The target was a phage integrase N-terminal SAM-like domain-containing protein from Lactobacillus delbrueckii: MTNDITLAQTLDGATLDSFLLYLEDMPNTAKTYKSCIKRFKLWLKDQPDAQQPTTNTVRRYKEDLTKRGYKPNTVHLYMVAIKQWFKWLESIGKYPNIAQVRQVGQGQP

The starting design was a 63-residue minibinder: MRKLTEEEFSELRNFAVATNGESEAREIMRKIEGLSAESIAKLLKKLGYIETADMVIDMMLEQ

Computed backbone of the complex, before any changes:
């Protein structure tokens, strides 16, 4: 395996549009998740690990939202949207699910 | 972007519903109708809707 997966390849508009089509039977949920994911992508651009974010990256975002004074249910909404997005990315083989902190797969080192 | 597009207003409304409930979101959307994006962000901050205000600010930065 010579190629690293980068999030930059998964951030294009076509990839996000495909995720939103996956959510099409829940149109209000899809619009809200789109907003949250777009905001995460904007924040991520200024992060040192923007090309290959990890679980720590997602944890830092949650901490940043909390420090901004966002209500707990708003922070939760952002995290649910991000978790669903990465769950979907993993299901289509484009990026690991970094929004989940516990071991999902077995087989490590 | 000085005016929010129709798509941006729809996005903002859905976010306001998810974070504040439908009744309060309806009032927010009524109060910001016709305002520039900058005026919307200022008004939302003044009213304490910081999450929604930050979304408008980010929409302006995308342009």

The site was largely helical, combining the target's basic K31, K34, K38 and R39 with Y70, T74 and Y78. The binder met it with helix 1 (E7, E11, N14, F15, T19), helix 4 (I50, E51, D54, M55, D58) and loop residue E62. All structures and outcomes here came from computation rather than experiment.

## Round 1

The binder took E to L at position 11, E to M at 51 and D to M at 54, and scored far below the start. No reliable pose emerged. The hydrophobic replacements could not reproduce E11's salt bridge to target K38 or the three acids' hydrogen bonds to target S35, Y70, K71 and T74.

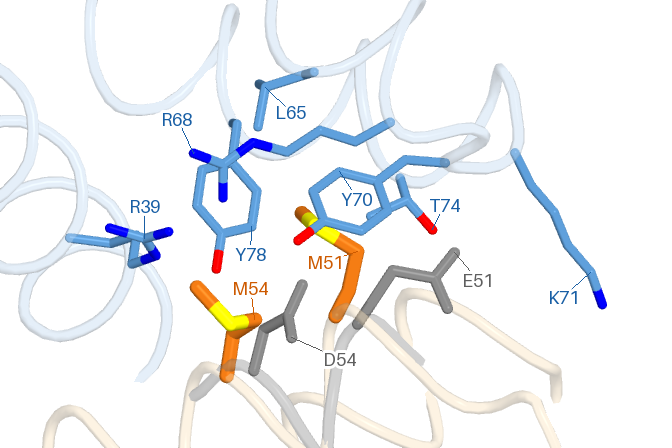
E to M at 51 and D to M at 54 near target Y70 and T74, with old side chains gray, new ones orange and target residues blue. These views use one predicted model apiece and draw its polar contacts as dashes; the text follows the consensus of the predictions, so the two can differ.

## Round 2

Changing E to M at position 11, E to K at 51 and M to S at 55 was predicted to be very harmful to the starting design. Docking became uncertain. Lysine put a positive charge near target K71, and serine was probably too short to replace methionine against target R39.

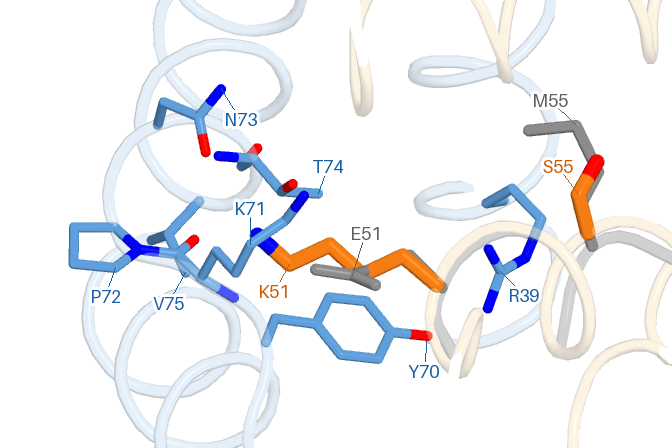
E to K at 51 and M to S at 55, overlaid on the earlier pose beside target R39 and K71.

## Round 3

With N to Q at position 14, E to I at 51 and M to F at 55, the binder was much less likely to bind than the start, by the model. It found no convincing placement, perhaps because isoleucine could not make E51's hydrogen bonds to target T74 and the K71 backbone.

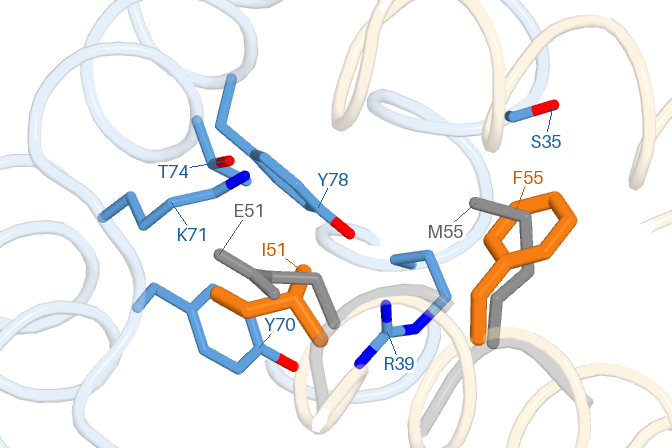
E to I at 51 and M to F at 55, overlaid on the earlier pose near target R39 and T74.

## Round 4

E to M at position 11, E to I at 51 and D to N at 54 also scored far below the start. The pose was unresolved, but removing three carboxylates plausibly cost attraction to this basic surface.

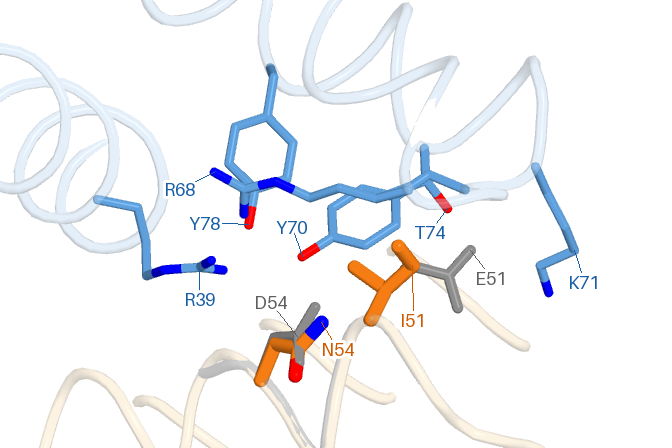
E to I at 51 and D to N at 54 in the earlier pose, with target Y70 and T74.

## Round 5

The modelled interaction got much weaker with I to V at position 50, E to V at 51 and E to W at 62, so the start remained the best design so far. No dependable complex formed. Valine lacked E51's hydrogen-bonding group, and tryptophan could not inherit E62's salt bridge to target K38.

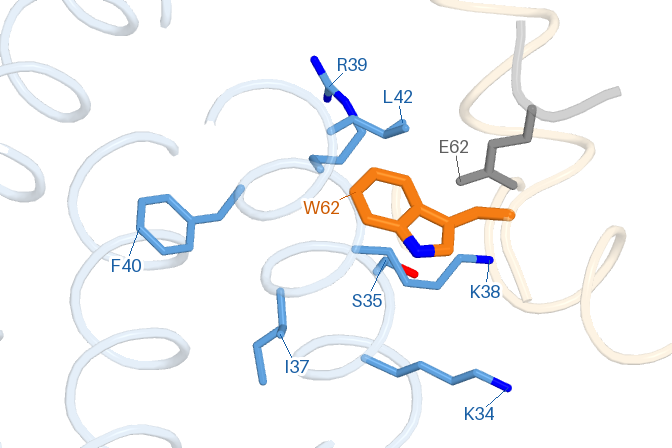
E to W at 62, placed on the earlier pose near target K38 and L42.

## Round 6

N to I at position 14, I to V at 50 and D to V at 58 were computed to be highly favorable, and all three were carried forward. Binder I14 lay against target N28 as well as K31, while V50 kept target Y70 but left G69. V58 gave up the aspartate's salt bridge to target R39 and packed against K38 in addition to R39 and L42.

The binder's acids found new partners: D54 paired with target R39, E51 with K71, and E11 left S35 and K38 for K34. Lysine and arginine have long aliphatic stems, so the gain may have come from covering those while neighboring acids met the charged tips. No single change could be credited.

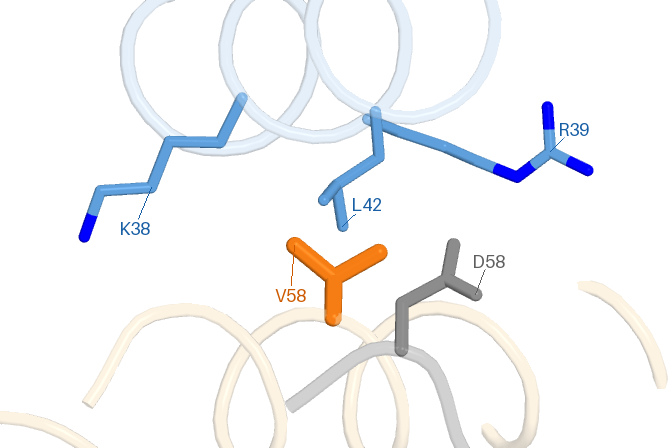
D to V at 58, with target K38, R39 and L42.

## Round 7

E to G at position 7, F to P at 15 and E to R at 51 scored far below the new best design so far. The binder had no settled position. E7 and E51 had been paired with target K31 and K71, and proline removed the ring lying on target Y78, possibly distorting helix 1 too.

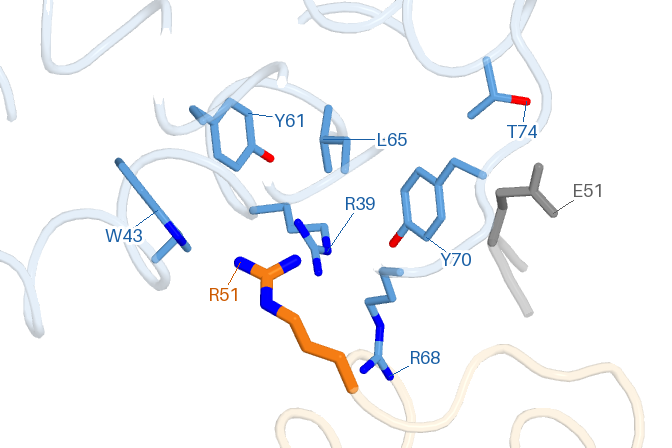
E to R at 51, superposed on the earlier pose with target R68, Y70 and T74.

## Round 8

E to I at position 7, T to V at 19 and E to S at 62 were predicted to be harmless but no improvement, and were not kept. Binder I7 lost the salt bridge to target K31, V19 retained only a backbone hydrogen bond to K71, and S62 merely grazed K38 and L42. The binder also lost E51's salt bridge to target K71 and D54's to R39, while its M55 gained packing on Y78. That packing may have compensated, or those bridges contributed little.

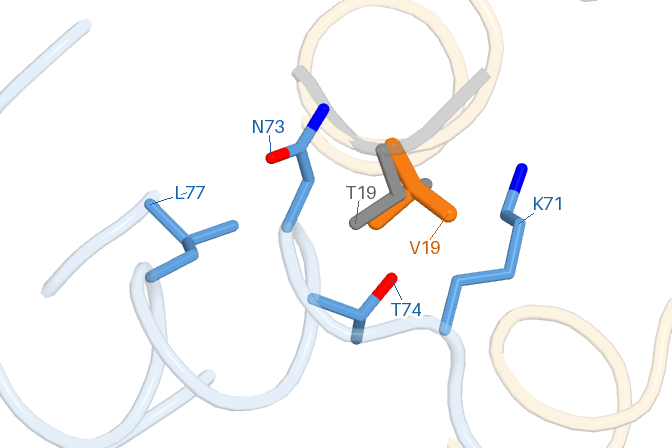
T to V at 19, with target K71, N73 and T74.

## Round 9

By the model, S to W at position 10, I to S at 14 and D to K at 54 made binding far less likely. No trustworthy pose remained. Serine offered less surface to target N28 and K31, and lysine probably repelled target R39 and R68, both salt-bridge partners of D54.

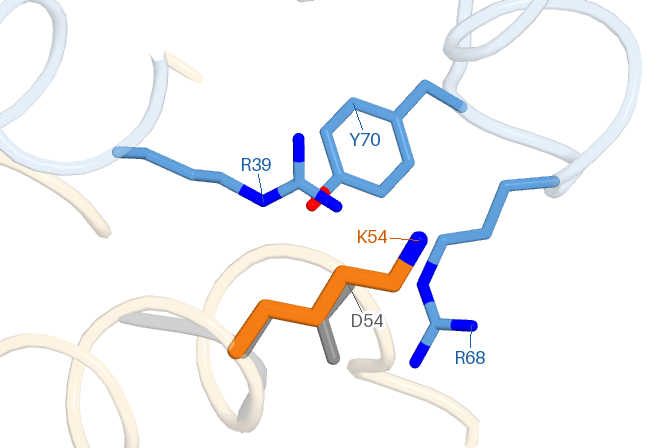
D to K at 54 on the earlier pose, with target R39, R68 and Y70.

## Round 10

F to L at position 15, D to Q at 54 and V to Q at 58 were computed to be strongly unfavorable. Placement was uncertain, but the set removed an aromatic partner for target Y78, a charge facing R39 and R68, and compact packing beside L42.

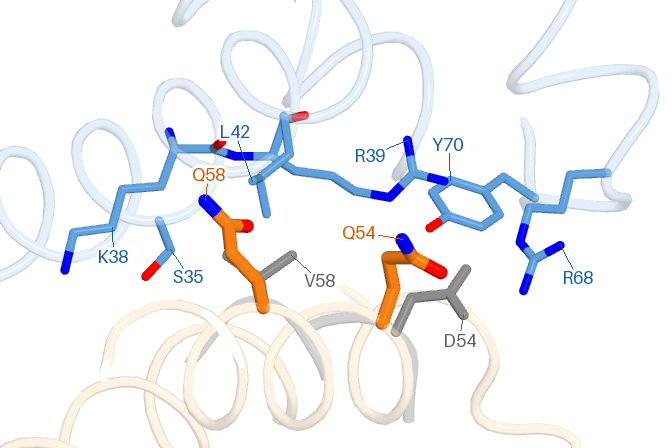
D to Q at 54 and V to Q at 58, overlaid on the earlier pose near target R39, L42 and R68.

## Round 11

K to F at position 45, E to P at 51 and M to V at 55 were predicted to be helpful and joined the best design so far. On binder helix 3, F45 brushed target R68, where lysine had made no lasting contact. P51 still packed against target Y70 and T74 without glutamate's hydrogen bonds or salt bridge, and V55 kept methionine's contact with target S35.

Binder V50 moved from target Y70 to R68, E62 gained a salt bridge to K38, and T19 lost its backbone hydrogen bonds. Proline may have suited the early part of helix 4, and removing the lysine may have eased repulsion from R68, though neither was tested alone.

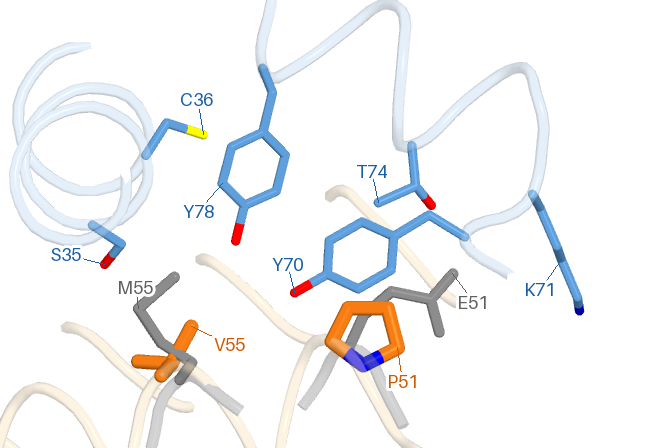
E to P at 51 and M to V at 55, with target S35, Y70 and T74.

## Round 12

I to S at position 14, P to L at 51 and D to M at 54 scored far below the round 11 design. Docking was unreliable. Methionine could not sustain D54's salt bridges, and serine probably gave up I14's packing on target N28 and K31.

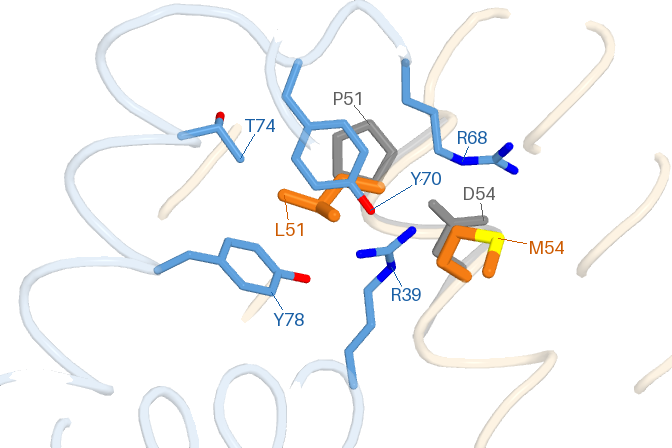
D to M at 54 and P to L at 51 in the earlier pose, near target R39, R68 and Y70.

## Round 13

The modelled interaction weakened sharply after E to R at position 11, F to Y at 15 and P to K at 51. No clear pose survived. Two new positive charges facing a basic site were a likely cause, although the added hydroxyl near target Y78 could also have mattered.

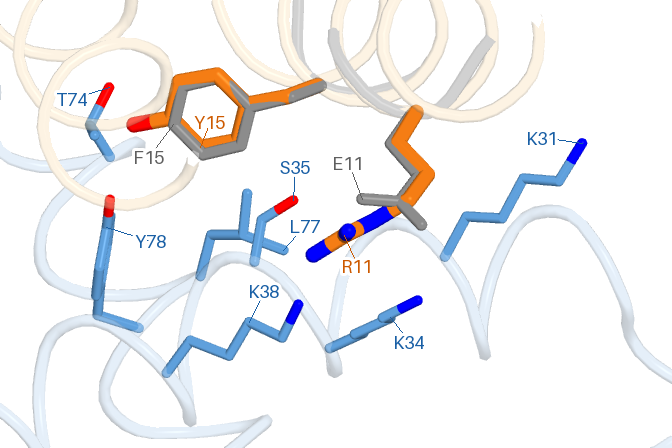
F to Y at 15 and E to R at 11, superposed on the earlier pose with target K34 and Y78.

## Round 14

E to D at position 11, D to G at 54 and V to I at 58 were predicted to be very harmful. The binder could not be placed reliably. Two changes were conservative, so suspicion fell on glycine, which removed the side chain engaging target R39, R68 and Y70 and may have loosened helix 4.

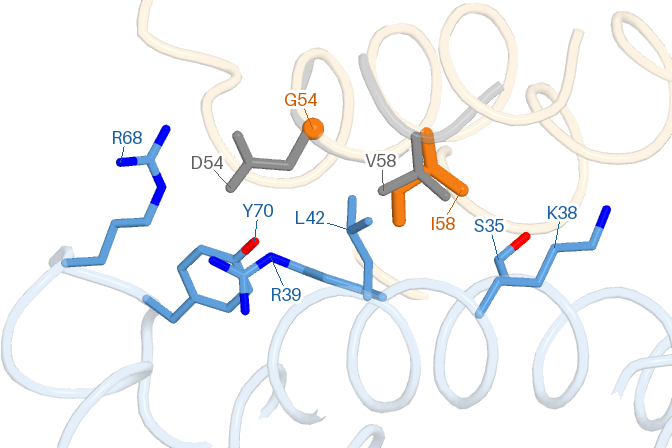
V to I at 58 and D to G at 54 on the earlier pose, beside target K38, R39 and R68.

## Round 15

I to N at position 14, F to K at 45 and P to E at 51, all reversions, scored below the best design so far. Binder N14 lost target N28, and K45 sat close to the like-charged target R68. E51 recovered its hydrogen bonds and E11 returned to target S35 and K38, but V50 lost target R68 and D54 its bridge to R39. The restored polar contacts apparently did not cover those costs.

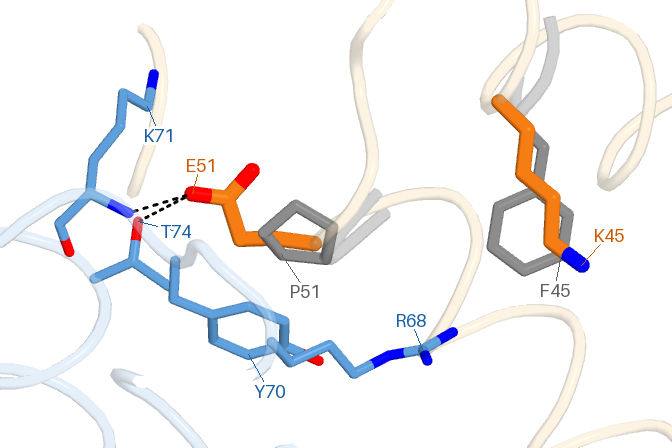
P to E at 51 and F to K at 45, with target R68, Y70, K71 and T74.

## Round 16

With F to W at position 15, V to Q at 50 and D to Q at 54, binding was far less likely, by the model. The pose was again undetermined. Neutral glutamine could not replace D54's charge, and tryptophan may have crowded target S35 and Y78.

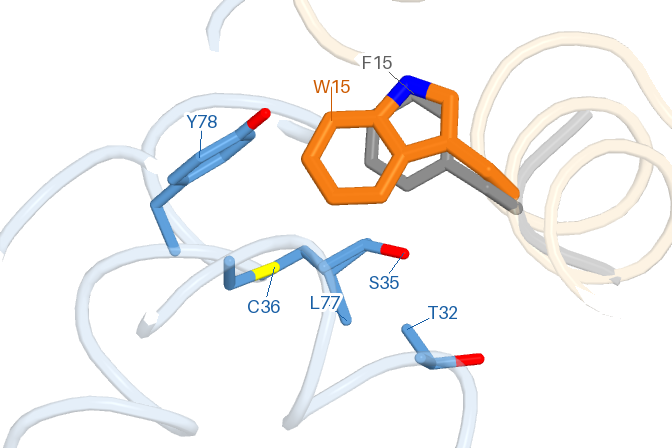
F to W at 15, overlaid on the earlier pose near target S35 and Y78.

## Round 17

S to L at position 10, V to I at 50 and V to M at 58 were computed to be strongly unfavorable. Binder L10 lost serine's hydrogen bond to target K31, I50 shifted from R68 to Y70, and M58 still lay on K38 and R39. Binder A18 gained target T32, but E11, T19 and V55 lost their packing on K34, T74 and S35. The larger side chains may have unseated both helices, though the contacts did not fully explain so large a drop.

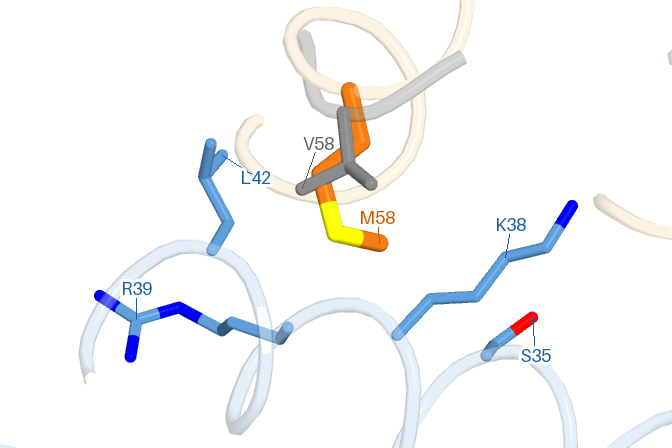
V to M at 58, with target K38, R39 and L42.

## What the predictions favored

The best design overall came from round 11 and scored far above the start: MRKLTEEEFSELRIFAVATNGESEAREIMRKIEGLSAESIAKLLFKLGYVPTADVVIVMMLEQ

It carried I14, V50 and V58 from round 6, plus F45, P51 and V55, and its interface was confidently predicted.

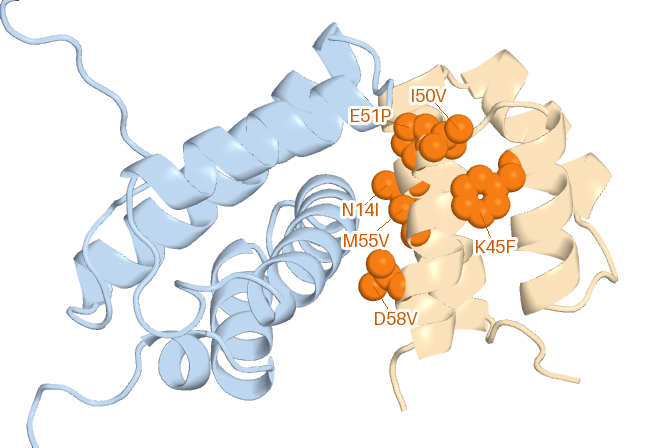
The final complex, with the target pale blue, the binder pale orange and side chains differing from the start as orange spheres.

The predictions favored compact nonpolar packing flanked by acids. On binder helix 1, that meant I14 against target N28 and K31, aromatic F15 against S35 and Y78, and acidic E11 at K34. On helix 4, it meant valines at 50, 55 and 58 against target R68, S35 and the K38–R39 pair, with aspartate at 54 engaging R39, R68 and Y70. Position 51, over target Y70 and T74, accommodated proline or glutamate, while 7, 19 and 62 tolerated one joint substitution.

The predictions argued against adding positive charge opposite this basic site, enlarging V50 or V58, or replacing E11, F15 or D54. Every variant doing so scored lower, but the changes came in threes, so each preference remained an inference.